Target, YxiS from Bacillota: MNDKDKIIIDNYQQNEKMMILVFAQWCVNNDLDPLEVYYKAYPHQQQNKVLEEMTEQTVAKEEADFIATETVLQALQLFGNDDLAFTVQEEAENFIKRSHK

Starting nanobody, numbered sequentially along its chain: QVQLQESGGGLVQPGGSLRLSCAASGDILRFITEGWYRQAPGHQRELVAVKVLGRISLYTESVKGRFTISRDNARKMVYLQMNSLKPEDTAVYYCNALVVIEEDGEEVLQFYWGQGTQVTVSS

All structures and outcomes here were computed, so a predicted interface score, not an experiment, judged each mutant.

Changing the nanobody's leucine 53 to asparagine, leucine 98 to valine and phenylalanine 111 to tryptophan was predicted to impair binding severely. Leu53 had rested against target Val22, Gln25 and Ile67, and Phe111 against target Asp5, Ile8, Leu78 and Phe79, the last two also grazed by Leu98. The mutant could not be placed reliably, leaving the cause unresolved.

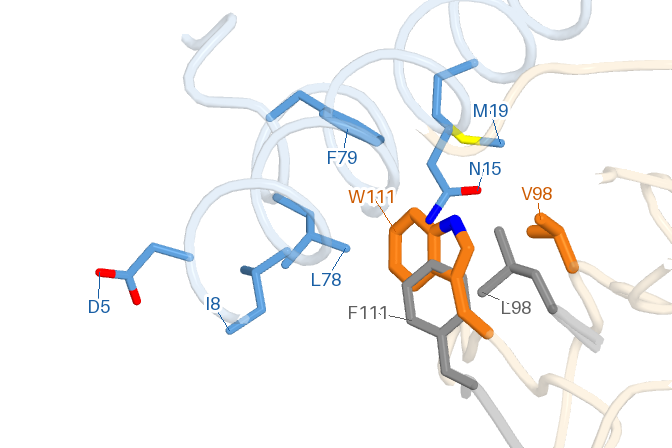
Phenylalanine 111 to tryptophan and leucine 98 to valine near target Leu78 and Phe79, with old side chains gray, new ones orange and target residues blue. Dashes in these pictures mark polar contacts in a single prediction; a bond that most other predictions lack is treated as absent in the text.

Leucine 53 to methionine with leucine 109 to lysine made a far poorer predicted binder than the start. In CDR3, Leu109 had contacted target Gln74 and Ala75, with a backbone hydrogen bond to Gln74. No dependable complex emerged; lysine's charge or methionine's different shape may have disturbed the packing.

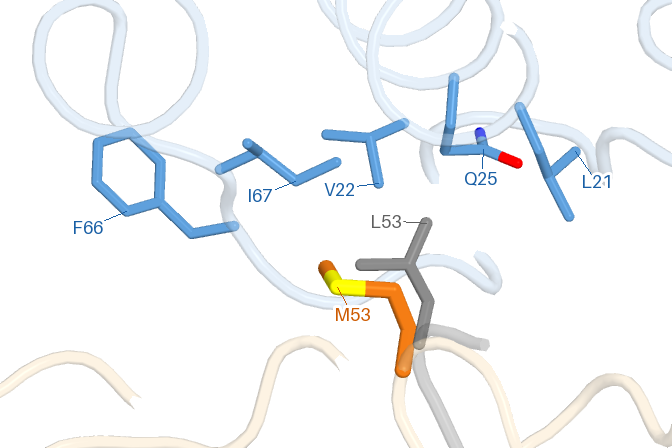
Leucine 53 to methionine, overlaid on the earlier pose, near target Val22, Gln25 and Ile67.

Leucine 58 to valine plus tyrosine 59 to histidine was far inferior by the score. In CDR2, Leu58 had leaned on target Met18, while Tyr59 only brushed target Gln14. The shorter valine might fall short of Met18, although the mutant's placement was too uncertain to tell.

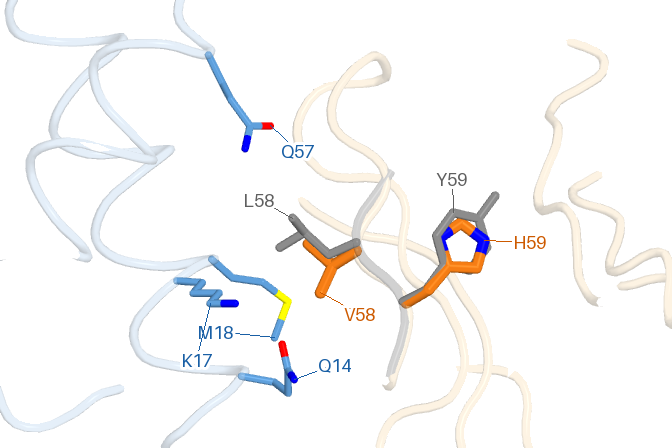
Leucine 58 to valine and tyrosine 59 to histidine, overlaid on the earlier pose, near target Gln14 and Met18.

Together, isoleucine 32 to arginine, threonine 33 to aspartate and arginine 55 to leucine were predicted to be highly damaging. The original residues had met target Thr71, Met18 (faintly) and Val59, respectively. No trustworthy arrangement remained, perhaps because two new charges in CDR1 faced a largely nonpolar surface.

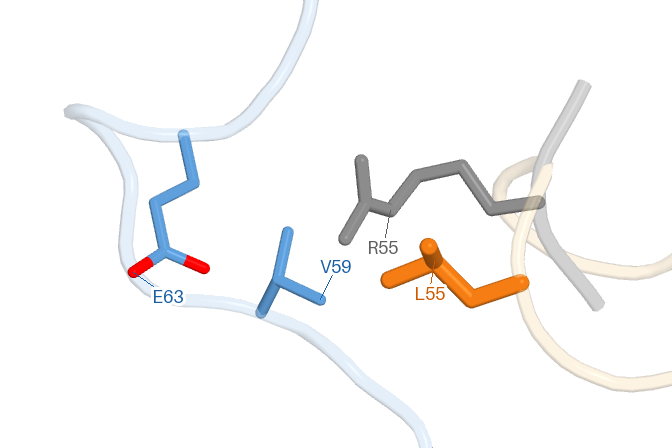
Arginine 55 to leucine, overlaid on the earlier pose, near target Val59 and Glu63.

Arginine 30 to glutamine was predicted to improve binding. In CDR1, Arg30 had hardly reached target Phe66, whereas Gln30 hydrogen-bonded to that residue's backbone. The shorter, neutral amide probably suited the distance to this loop better. This mutant replaced the start as the current lead.

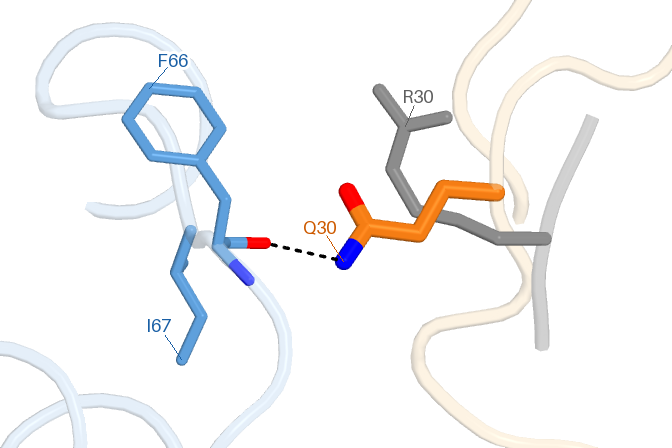
Arginine 30 to glutamine beside target Phe66 and Ile67.

Valine 52 to tryptophan, isoleucine 56 to aspartate and valine 108 to asparagine scored far below the current lead. Val52 had touched target Met18 and Leu21, Ile56 target Leu21 and Gln57, and Val108, marginally, target Gln74. The new contacts were uncertain, but bulk and charge could both be costly around Leu21.

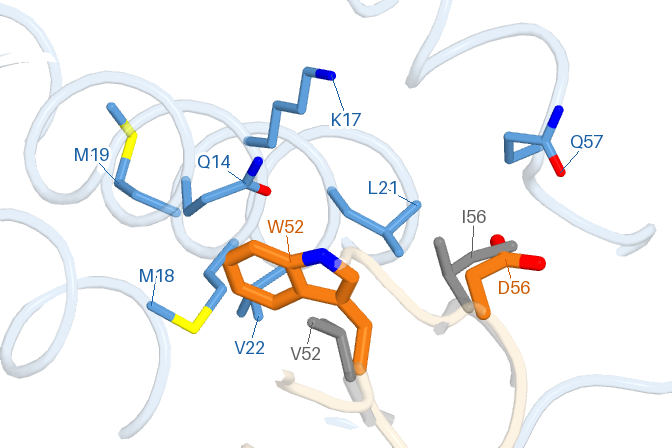
Valine 52 to tryptophan and isoleucine 56 to aspartate, overlaid on the earlier pose, near target Met18, Leu21 and Gln57.

Pairing valine 52 to isoleucine with glutamate 107 to leucine was predicted to impair binding greatly. Glu107 had formed a backbone hydrogen bond to target Gln74. The space between Val52 and target Met18 and Leu21 may not admit an extra carbon, though without a reliable complex neither substitution could be blamed.

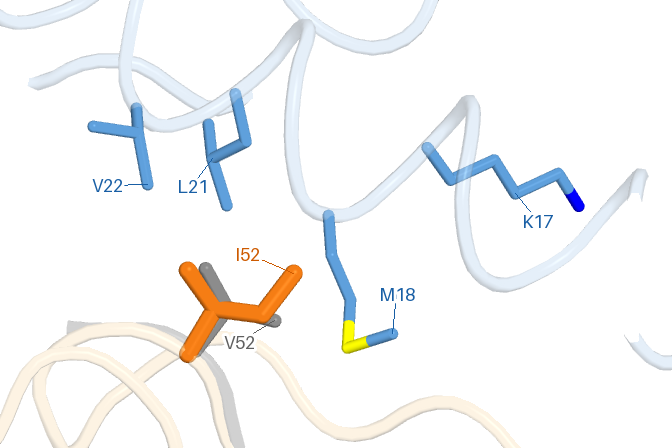
Valine 52 to isoleucine, overlaid on the earlier pose, near target Met18 and Leu21.

Threonine 33 to isoleucine with phenylalanine 111 to aspartate was superior by the score. Thr33 had contacted only target Met18; Ile33 also reached Val22 and Phe79, and framework Leu47 gained contact with Met18. Asp111 gave up phenylalanine's packing against target Leu78 and Phe79. Wider hydrophobic coverage from CDR1 plausibly offset that loss, although the effects were not separated. Both substitutions entered the current lead.

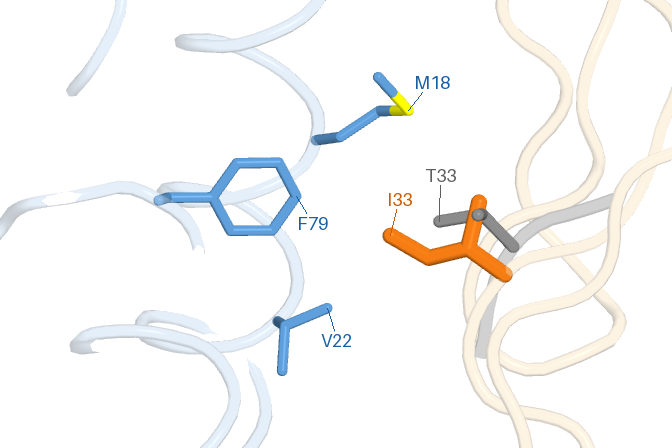
Threonine 33 to isoleucine among target Met18, Val22 and Phe79.

Glycine 54 to serine, glutamate 107 to histidine and valine 108 to leucine yielded a better predicted binder, and all three were carried forward. Glu107 had by now only grazed target Gln74, and His107 restored the backbone hydrogen bond. Position 54 still lacked a lasting contact, and position 108 still skimmed Gln74. Elsewhere, Leu58 gained target Leu21 and Val100 gained target Thr71, suggesting that the loops had settled more closely.

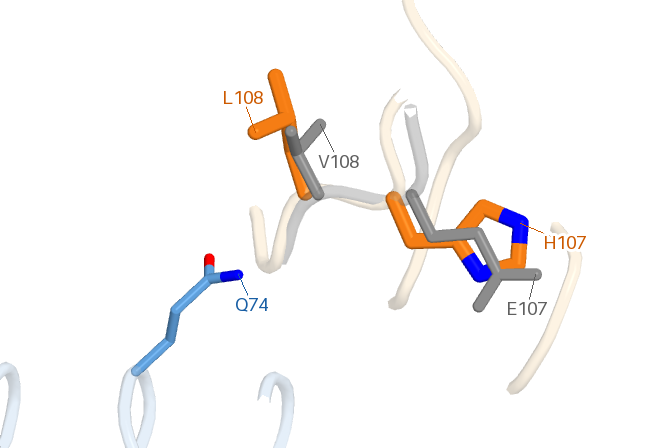
Glutamate 107 to histidine and valine 108 to leucine beside target Gln74.

Valine 52 to alanine with leucine 53 to tyrosine was predicted to be very damaging. Ala52 lost target Met18 and scarcely reached Leu21. Tyr53 kept leucine's partners and added a hydrogen bond to the backbone of target Val22, but Ile33, His43 and Arg45 lost contacts with target Phe79, Ile7 and Asn11, respectively. One new bond apparently could not repay those losses.

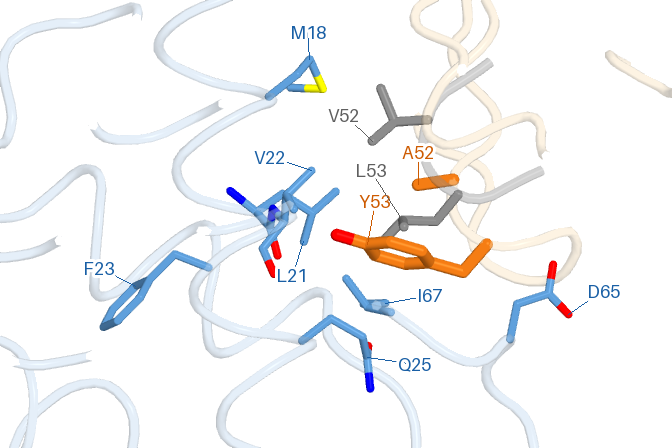
Leucine 53 to tyrosine and valine 52 to alanine near target Met18, Leu21 and Val22.

Isoleucine 56 to threonine and tyrosine 59 to tryptophan were predicted to be tolerated, scoring about level with the current lead, which stayed unchanged. Thr56, branched like isoleucine, retained target Leu21 and Gln57. Trp59 turned a faint contact with target Gln14 into a backbone hydrogen bond, while Leu58 lost target Leu21, so gains and losses may have cancelled.

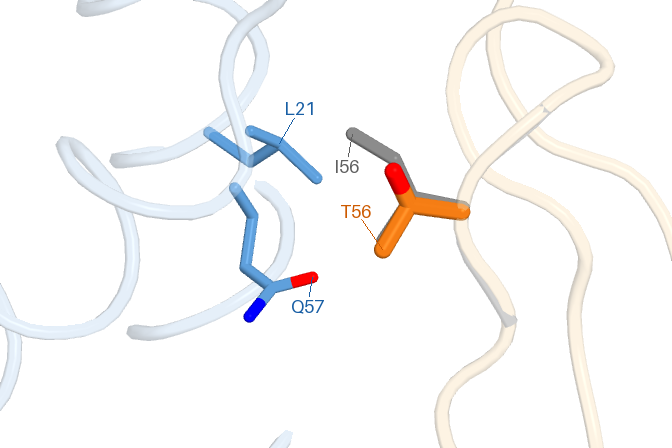
Isoleucine 56 to threonine beside target Leu21 and Gln57.

Combining isoleucine 32 to glutamate, leucine 58 to methionine and leucine 109 to arginine gave a much poorer predicted binder. Ile32 had covered target Val22 and Thr71, Leu58 target Lys17, Met18 and Leu21, and Leu109 target Gln74 and Ala75. No convincing complex was found, possibly because two hydrophobic contact residues had become charged.

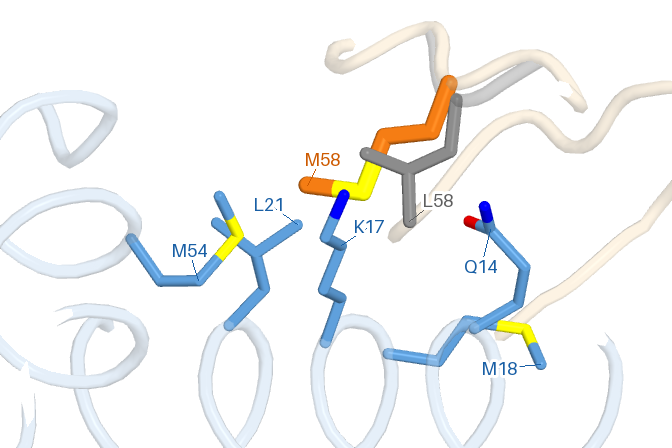
Leucine 58 to methionine, overlaid on the earlier pose, near target Lys17, Met18 and Leu21.

On its own, leucine 53 to isoleucine was inferior by the score. Ile53 held target Gln25 and Ile67 but lost Val22. Ile33 also lost target Phe79, and framework Gln44 and Glu46 lost target Ile8 and Ile7, although Leu58 gained target Met54. Since leucine and isoleucine are isomers, shape probably mattered here beyond hydrophobicity alone.

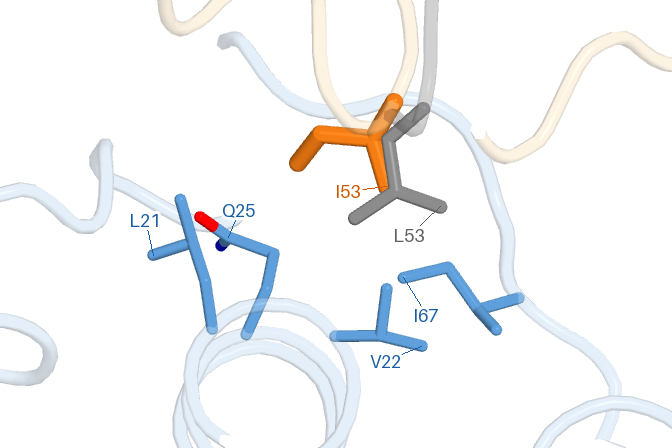
Leucine 53 to isoleucine near target Val22, Gln25 and Ile67.

With arginine 55 to tryptophan, leucine 58 to glutamate and valine 100 to glutamine, predicted binding fell sharply. Arg55 had hydrogen-bonded to the backbone of target Gln57 and lain against Val59, while Val100 had met target Thr71. The new geometry was doubtful, but glutamate seems ill suited to Leu58's nonpolar target partners, Met18 and Leu21.

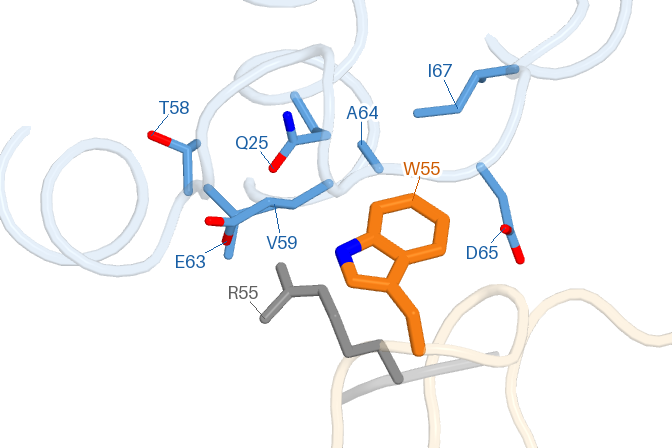
Arginine 55 to tryptophan near target Val59, Ala64 and Asp65.

Isoleucine 33 to threonine, arginine 55 to tyrosine and tyrosine 59 to aspartate produced a poorer predicted binder. Thr33 kept target Met18 but lost Phe79. Tyr55 kept target Val59 and added Ala64 and Asp65, yet forfeited the bond to Gln57. Asp59 made no stable contact, and framework contacts with target Ile7, Asp10 and Met18 disappeared. These scattered losses likely outweighed the ring's extra packing.

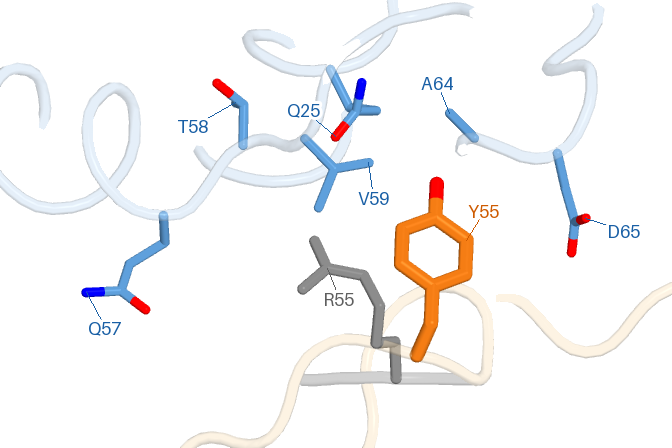
Arginine 55 to tyrosine near target Gln57, Val59, Ala64 and Asp65.

Reverting leucine 108 to valine left the score essentially unchanged, and the current lead kept leucine. Either side chain merely skimmed target Gln74. The earlier gain therefore probably came from His107, Ser54 or both.

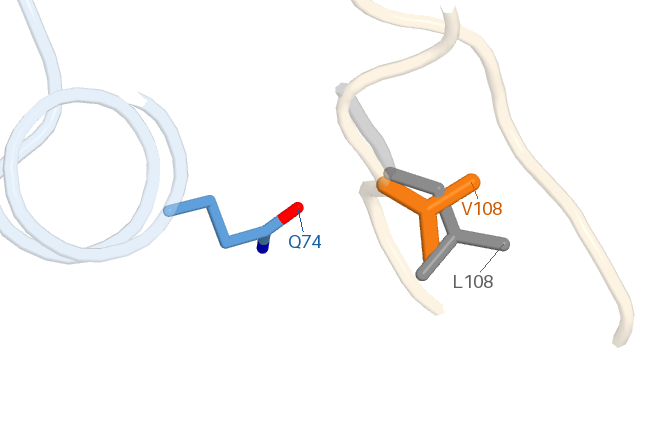
Leucine 108 to valine beside target Gln74.

Leucine 53 to isoleucine plus leucine 58 to aspartate was far inferior by the score and could not be positioned with confidence. Ile53 alone had cost less, which implicates Asp58: a short carboxylate would presumably replace leucine poorly against target Met18 and Leu21, even with Lys17 nearby.

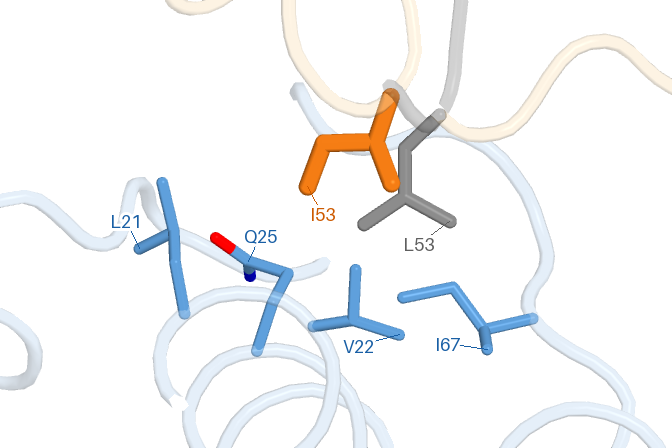
Leucine 53 to isoleucine with target Leu21, Val22, Gln25 and Ile67.

Isoleucine 33 to arginine with leucine 58 to glycine was predicted to impair binding heavily. Arg33 kept target Met18 and hydrogen-bonded to Asn15 but lost Phe79, while Gly58 retained none of leucine's contacts. Ile32, His43 and Leu47 also parted from target Val22, Ile7 and Met18, respectively, suggesting a broad loosening of hydrophobic packing.

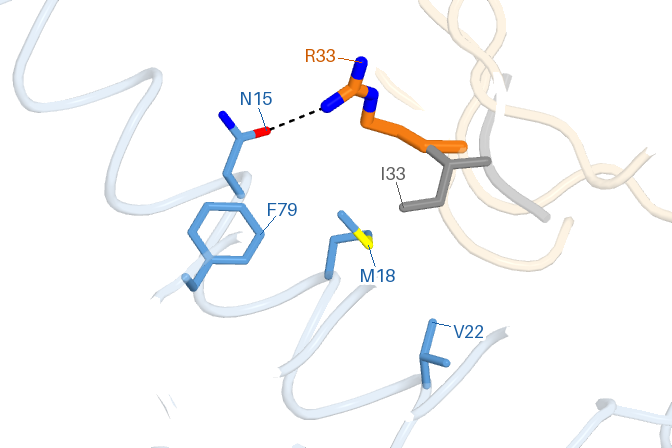
Isoleucine 33 to arginine near target Asn15, Met18 and Phe79.

The best design overall, a far better predicted binder than the start, combined arginine 30 to glutamine, threonine 33 to isoleucine, glycine 54 to serine, glutamate 107 to histidine, valine 108 to leucine and phenylalanine 111 to aspartate.

Final sequence: QVQLQESGGGLVQPGGSLRLSCAASGDILQFIIEGWYRQAPGHQRELVAVKVLSRISLYTESVKGRFTISRDNARKMVYLQMNSLKPEDTAVYYCNALVVIEEDGEHLLQDYWGQGTQVTVSS

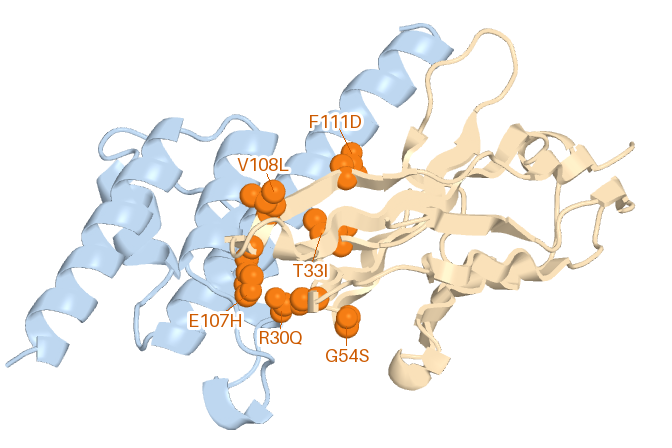
The final complex, with the target pale blue, the binder pale orange and side chains differing from the start as orange spheres.

Against YxiS, the predictions favored aliphatic side chains at nanobody positions 32, 33, 47, 50, 52, 53 and 58, covering the helical patch of target Met18, Leu21 and Val22. Leucine was preferred to isoleucine at 53, and every mutant altering Val52 or Leu58 scored far lower, though each carried other substitutions too. In CDR3, Leu98, Val100 and Leu109 extended the packing to target Leu78, Thr71 and Ala75.

Around that core, the predictions favored hydrogen bonds: from Gln30 and Arg55 to the backbone of target Phe66 and Gln57, from the backbone at 107 and 109 to target Gln74, and from the framework to target Asp10 and Asn11. Nanobody position 108 accepted valine or leucine, Thr56 and Trp59 were tolerated together, and Phe111 was dispensable alongside Ile33. The changes to avoid, by these predictions, were adding charge to the hydrophobic core, reshaping its closely fitted side chains and trading its packing for a single hydrogen bond.